# Nanobody swaps against a class I SAM-dependent methyltransferase

The target is a class I SAM-dependent methyltransferase from Methanomicrobiaceae.

Target sequence: MPVIPEDYDRKMKFYVMPFLYKTTSGIHRNEMKELLADFQDCRALDIACGNGLCETILGRTNECTGLDISPGMLAEAKRRLDSETIPFSPVRGDAMKLPFRDESFDLVTCSLGLHFVPCIGEAINEAGRVLKPGGVFVCCSPVMESGLFVDLY

Starting nanobody, numbered sequentially along the chain: EVQLQASGGGLVQAGGSLRLSCAASGSGLEVNVMAWYRQSPGKERELVAKSNGEVLRYADSVKGRFTISNDAAKNTVDLQMNSLKPEDTAVYYCNADGMVFEGDMIDMIDVWGQGTQVTVSS

Computed backbone of the complex, before any changes:
């Protein structure tokens, strides 16, 4: 049974795109594709980027930086994205203390990676900190106790 | 400090060619995207061509006539402009988007050159 941190639900209400629909990996990829399809020419940061799912959607039309604490995940993401000729700037870092100055990005994304961060509230605060005014945070995460996400799963 | 040095503008007859060049320099600089923009009097600055080394984008008005190319090792970008038209007359600006590494911190930067005049006579 997953544990949902208290700050997680509070932060999700202040940011874009709670899940409304199904939880399978195919449905998840389609939801992210629809959420991200209209962003172009953004300087984007993908937090806890894992193997680069968001970059496969964003990376040809946006400038993408992917951050993950795991160098193994960054290497896998780089290999995957290079094989598809998708540009990608890997940065090893901590989602709870991003190595970027305030107001650096137009778009911040996180696809399920926040679930593995020890303090999700700090990661969400850091995402907000590095966003430019008018910037958008798009997060897709399972929420077991949230009415929106729990009802869908 | 990040600086852009651009060259290659001038006066040319319609149908002629020009090559613009731009180099980015700075300590700790990693350039992600380089681009050429242009601005005619009374109009907004518009993208002409953009490259991150893998993906190239062109304004519709220049496709087939202009070619962007970059050398990541030198942080340079060139714009080859062929079949020039009077409508191509503008100030051309080089732009570099990237990262500056300062110890444990990363600055995201967006730097512009001074511009170079391109004039295409009838």
């Amino acid at each position: 049974m997953p544990v949902i941190p208290e700050d997680y639900d509070r932060k999700m209400k202040f940011y874009v795109m709670p899940f409304l629909y199904k939880t399978t990996s195919g449905i998840h990829r389609n939801e992210m594709k629809e959420l991200l399809a209209d962003f172009q020419d953004c300087r984007a940061l993908d937090i806890a980027c894992g193997n680069g799912l968001c970059e496969t959607i964003l990376g040809r039309t946006n400038e993408c930086t992917g951050l993950d604490i795991s160098p193994g995940m960054l290497a896998e993401a780089k290999r995957r994205l290079d094989s598809e000729t998708i540009p990608f700037s890997p940065v090893r870092g901590d989602a709870m203390k991003l190595p970027f100055r305030d107001e650096s990005f137009d778009l911040v994304t996180c696809s399920l990676g926040l679930h593995f961060v020890p303090c999700i509230g700090e990661a969400i605060n850091e995402a907000g900190r590095v966003l430019k005014p008018g910037g958008v945070f798009v997060c897709c995460s399972p929420v077991m106790e949230s009415g929106l996400f729990v009802d869908l799963y | 400090e990040v600086q852009l040095q651009a060259s290659g503008g001038g006066l040319v007859q319609a149908g002629g060619s020009l090559r613009l060049s731009c180099a980015a320099s700075g300590s700790g600089l990693e350039v992600n995207v380089m681009a050429w923009y242009r601005q005619s009097p009374g109009k907004e600055r518009e993208l002409v061509a953009k490259s991150n080394g893998e993906v190239l984008r062109y304004a519709d008005s220049v496709k087939g006539r202009f070619t962007i190319s970059n050398d990541a090792a030198k942080n340079t970008v060139d714009l080859q402009m062929n079949s020039l038209k009077p409508e191509d007359t503008a100030v051309y600006y080089c732009n570099a988007d990237g990262m500056v590494f300062e110890g444990d911190m990363i600055d995201m930067i967006d730097v512009w050159g001074q511009g170079t005049q391109v004039t295409v006579s009838s």

All structures and changes in binding described here are computed predictions, not measurements.

## CDR3 and CDR1 around target R43 and E63

Q: Does I109W help or hurt?

A: It is predicted to hurt, so the starting design remains the running best. Binder I109, in CDR3, hydrogen-bonds to target R43 through its backbone. Tryptophan could in principle do the same, but the variant has no reliable modelled position on the target. Its large ring may be hard to accommodate.

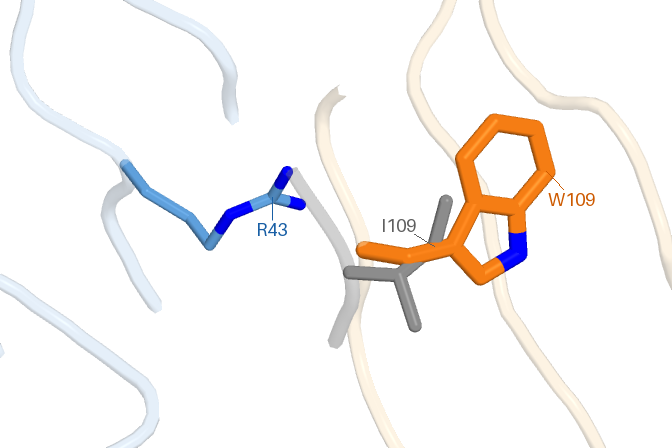
I109W near target R43, with the old side chain gray, the new one orange and target residues blue. The close-ups each come from a single predicted structure, whose polar contacts are dashed; the description keeps to bonds found in a majority of the models.

Q: Is G98A likely to hurt the interaction with the target?

A: Yes, it likely does, and it is dropped. Binder G98, in CDR3, has no consistent target contact, yet adding a methyl group leaves the docking uncertain. The loop may need glycine's small size or backbone freedom.

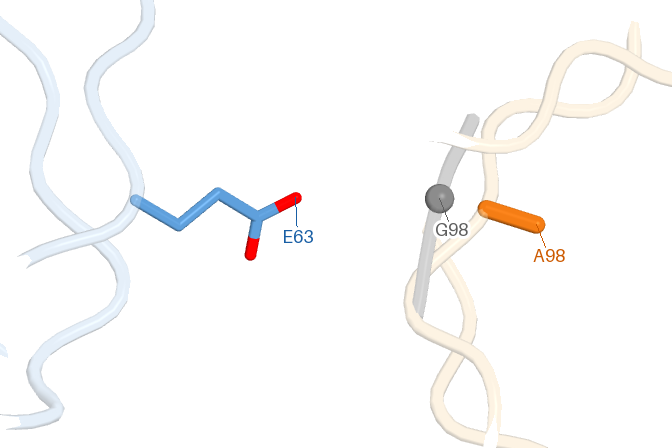
G98A, overlaid on the earlier pose, near target E63.

Q: If the D97S variant were built, would it beat the running best at binding?

A: Most likely yes, by a large predicted margin, and it becomes the running best. Binder D97, in CDR3, forms a salt bridge with target R43, whereas serine only grazes R43 and E63. Binder V55 also gains packing against target R60. Aspartate's charge may cost more near the acidic E63 than its salt bridge repays.

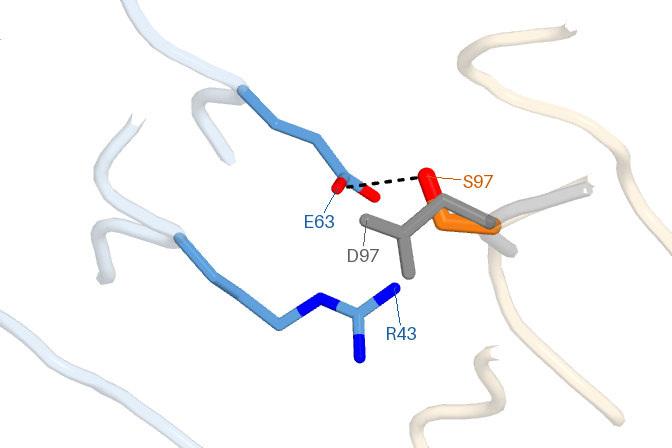
D97S with target R43 and E63.

Q: What's the verdict on V33G?

A: Neutral: predicted binding is about unchanged, and valine stays. In CDR1, V33 rests against target E63, which glycine hardly reaches, and binder N32 also loses its hold on E63. In exchange, binder K50 forms a salt bridge with E63, and the G98 backbone hydrogen-bonds to target R43. The gains plausibly offset the losses.

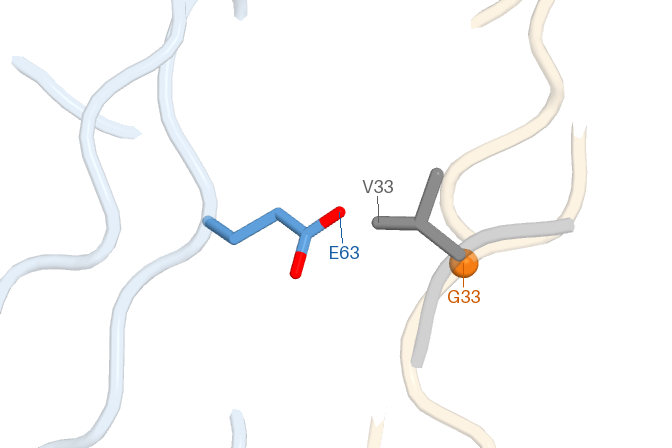
V33G beside target E63.

Q: What's the predicted effect of G98S on binding?

A: Negative, strongly so, and glycine stays. Binder G98 now lies at the fringe of target R43 and E63, and with serine the model finds no dependable arrangement. Both alanine and serine fare poorly, suggesting that even a small side chain is unwelcome.

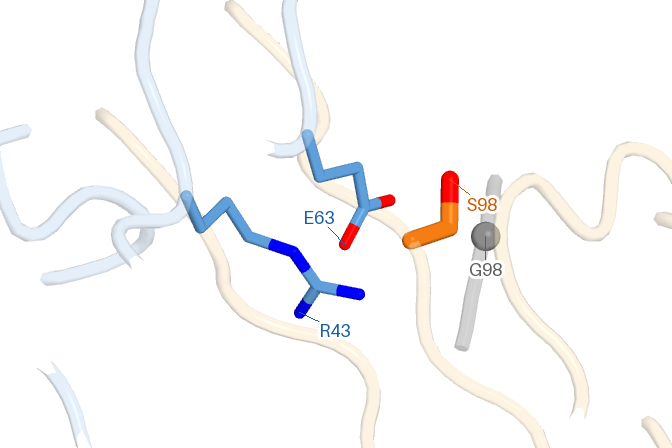
G98S, overlaid on the earlier pose, with target R43 and E63.

## From target T85 across to F100

Q: Does E30N/E54K help or hurt?

A: It helps in the prediction and becomes the running best. In CDR1, E30 skims target S89, while N30 has no lasting contact. In CDR2, E54 lies against target T85. Lysine keeps that contact, adds P87 and forms a salt bridge with target D82, although it approaches the like-charged K78. Both swaps remove negative charge, and neither can be credited alone.

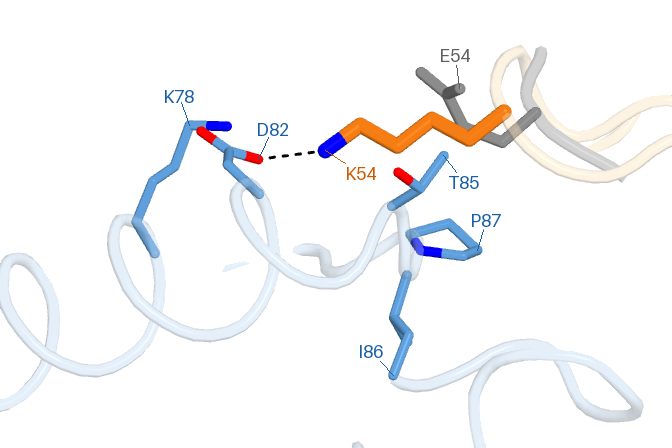
E54K among target K78, D82, T85, I86 and P87.

Q: Could you tell me whether I106Y is likely to hurt the interaction?

A: Yes, it likely hurts, so isoleucine stays. Binder I106, in CDR3, packs against target V91 and F100 and shares a backbone hydrogen bond with P99. Tyrosine keeps these, adding packing on P99 and a backbone bond to target R101, but binder M108 loses contact with F100. The larger ring may displace a useful neighbour.

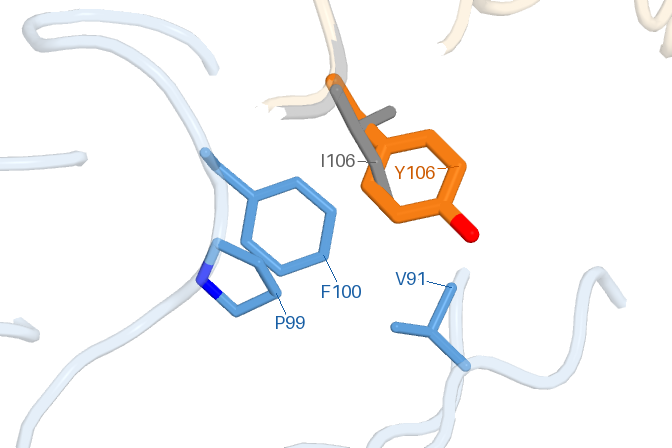
I106Y against target V91, P99 and F100.

Q: Would the S97R variant outdo the running best at binding?

A: Probably not; they are predicted to be even, and serine stays. Where serine makes only glancing contact, arginine packs against target R43, and the binder's G98 backbone gains a hydrogen bond to R43. Repulsion between the arginines may cancel these benefits.

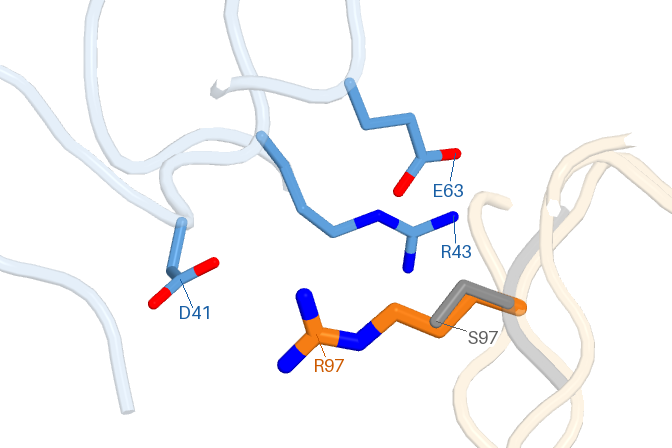
S97R with target D41, R43 and E63.

Q: What's the verdict on K50R/I106P?

A: Unfavourable, with much weaker predicted binding, so the pair is dropped. Binder K50, in CDR2, forms a salt bridge with target D41, and I106 sits on target V91 and F100. The variant cannot be placed with confidence. Arginine keeps the charge, while proline restricts the backbone and removes its hydrogen-bond donor. That makes proline the likelier culprit, but this trial cannot separate them.

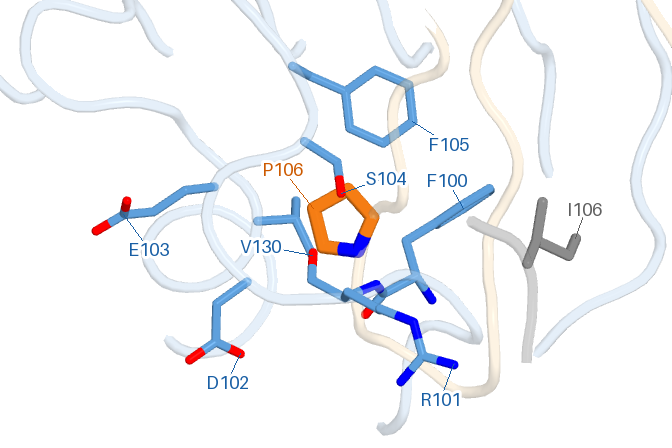
I106P, overlaid on the earlier pose, near target F100, R101, S104 and F105.

Q: How is K54L/D110N expected to affect binding?

A: Negatively, by a wide margin, and neither swap is kept. Leucine cannot reproduce binder K54's salt bridge with target D82. In CDR3, asparagine removes the charge of D110, which only brushes target R43. No trustworthy pose emerges, and either swap could be responsible.

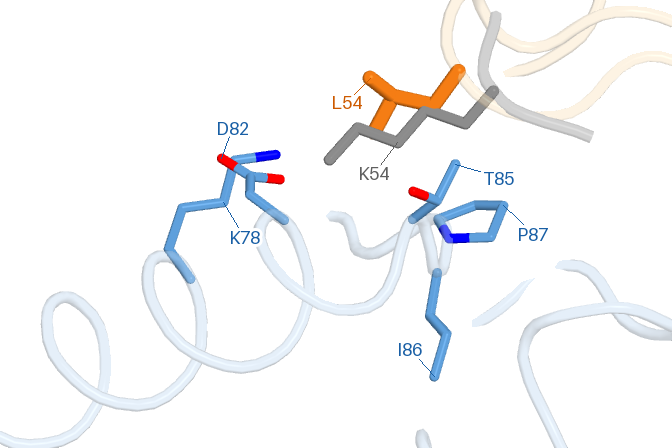
K54L among target K78, D82, T85, I86 and P87.

Q: Does D107W/M108V help or hurt?

A: It is predicted to hurt badly and is dropped. In CDR3, D107 lightly touches target R101, while M108 nestles against target R43, F100, S104 and F105. The variant's placement is uncertain. Valine may be too short to span that patch, or tryptophan too bulky beside it.

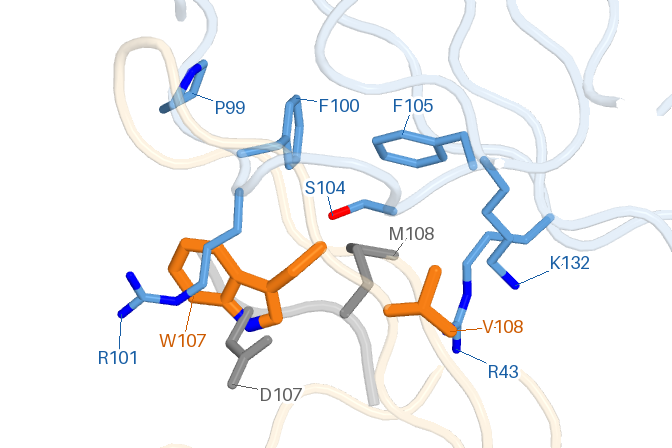
D107W/M108V, overlaid on the earlier pose, near target R43, F100, R101, S104 and F105.

Q: Is N32V/D107N likely to hurt the interaction?

A: Yes, probably severely, so the running best stands. Binder N32, in CDR1, packs against target E63 and hydrogen-bonds to E63 and S89. A valine side chain cannot make such bonds, and D107N removes a negative charge near target R101. The model settles on no clear pose, and the blame cannot be divided.

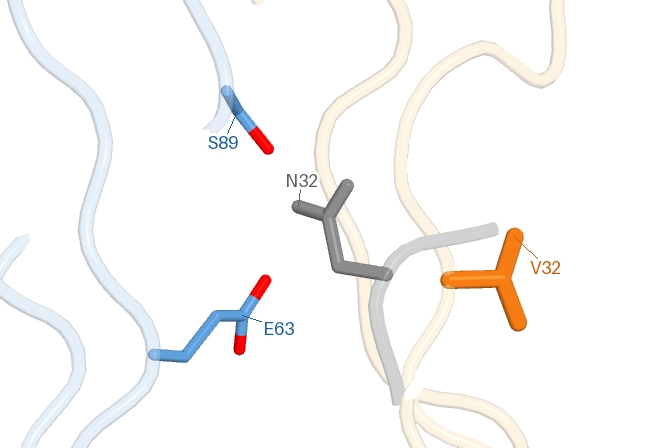
N32V, overlaid on the earlier pose, with target E63 and S89.

## CDR2 at target P87 and D41

Q: If the N52H variant were built, would it beat the running best?

A: Most likely yes, according to the prediction, and it becomes the running best. Both asparagine and histidine lie against target P87, while binder K54 loses its D82 salt bridge and its P87 contact. Histidine's flat ring may suit the proline better, but the contacts alone do not explain the gain.

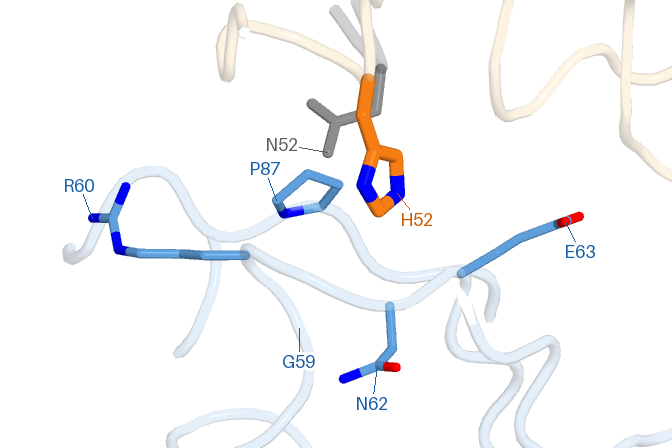
N52H with target G59, R60, N62, E63 and P87.

Q: What's the verdict on R57K?

A: Neutral, with predicted binding about the same, so arginine stays. Both side chains form a salt bridge with target D41, suggesting that either positive group serves here.

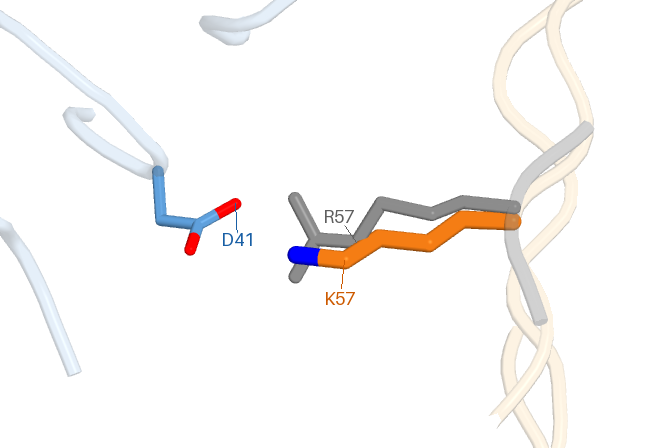
R57K beside target D41.

## CDR3 along target F100, F105 and R43

Q: What's the predicted effect of I106M?

A: Negative, and heavily so; isoleucine stays. Methionine is also hydrophobic, yet the packing on target V91 and F100 gives way to an unresolved pose. Together with tyrosine's result, this suggests that the site prefers isoleucine's compact, branched shape.

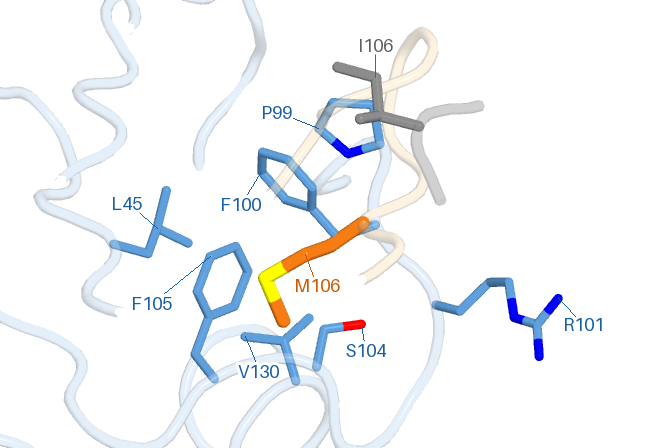
I106M, overlaid on the earlier pose, near target L45, P99, F100, F105 and V130.

Q: Does M108S help or hurt?

A: It hurts greatly in the prediction and is dropped. Serine keeps methionine's contact with target R43 but loses F100, S104 and F105. Binder M99 shifts from target T65 to F105, and binder I106 adds packing on target P99. These adjustments apparently cannot replace a long nonpolar side chain against the aromatic patch.

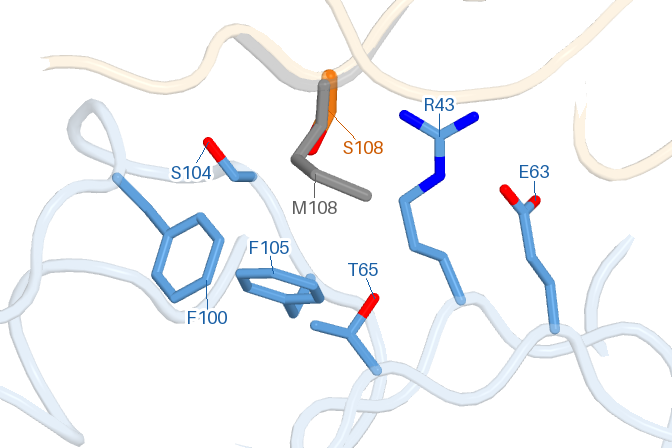
M108S with target R43, F100, S104 and F105.

Q: Could you tell me whether S97T is likely to hurt the interaction?

A: No, it probably stays the same, and serine is kept. Threonine goes beyond serine's faint contacts, packing against target R43 and hydrogen-bonding to E63. Binder M108 gains a backbone bond to R43, but binder M99 leaves target T65. Since serine, arginine and threonine fare alike, the earlier gain probably comes from removing aspartate.

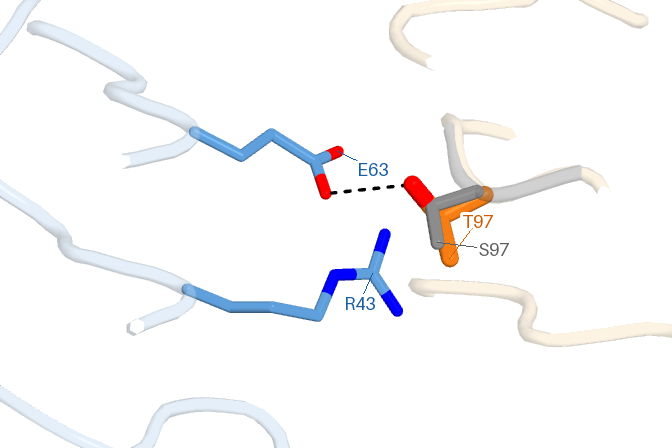
S97T with target R43 and E63.

Q: Would the I109F variant outdo the running best at binding?

A: Probably not; they come out even in the model, and isoleucine stays. The backbone hydrogen bond to target R43 survives. The position seems to tolerate phenylalanine, though the larger tryptophan fares worse in the starting design.

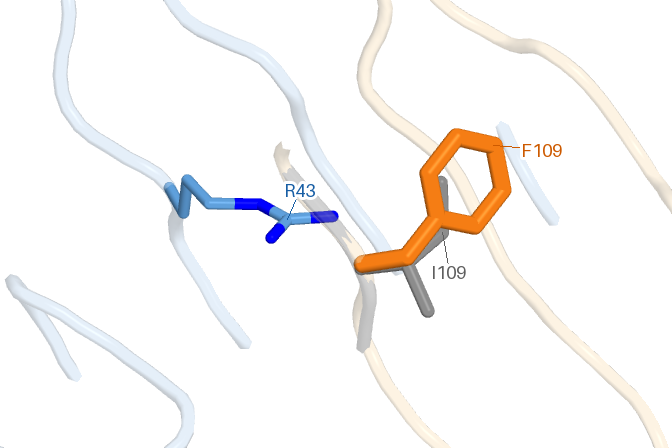
I109F beside target R43.

## What the target wants

The best design overall carries E30N/N52H/E54K/D97S. It has a confidently modelled interface and is predicted to bind far better than the start.

Final sequence: EVQLQASGGGLVQAGGSLRLSCAASGSGLNVNVMAWYRQSPGKERELVAKSHGKVLRYADSVKGRFTISNDAAKNTVDLQMNSLKPEDTAVYYCNASGMVFEGDMIDMIDVWGQGTQVTVSS

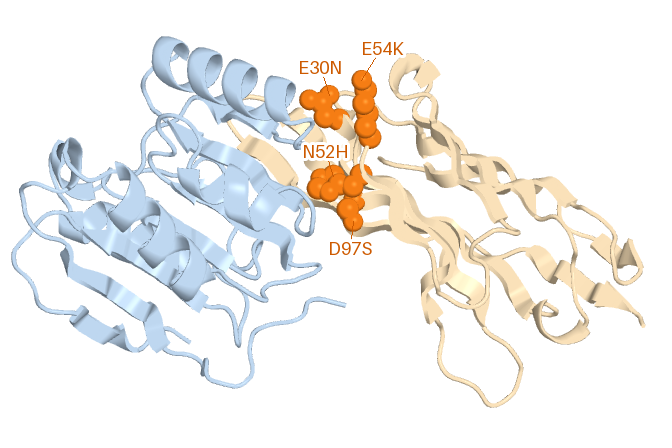
The final complex, with the target pale blue, the binder pale orange and side chains that differ from the start as orange spheres.

The predictions favour a closely fitted hydrophobic CDR3. Binder I106 supplies a branched side chain against target V91 and F100, with its backbone bonded to P99, and M108 supplies a long one against F100 and F105. Alongside them, binder M105 covers target P99 to R101, and D107 pairs with R101. Near target R43, the models prefer glycine at binder position 98 and serine, threonine or arginine at 97, while isoleucine or phenylalanine serves at 109.

In CDR2, the favoured design sets K50 and a positive residue at 57 against target D41, and H52 and V55 against target P87. Its K54 and the CDR1 residue N30 are supported only as a pair. Binder N32 hydrogen-bonds to target E63 and S89, though its importance is not tested alone, and V33 appears dispensable.

The predictions argue against aspartate at binder position 97, even small side chains at 98, tyrosine or methionine at 106, a short polar residue at 108 and tryptophan at 109.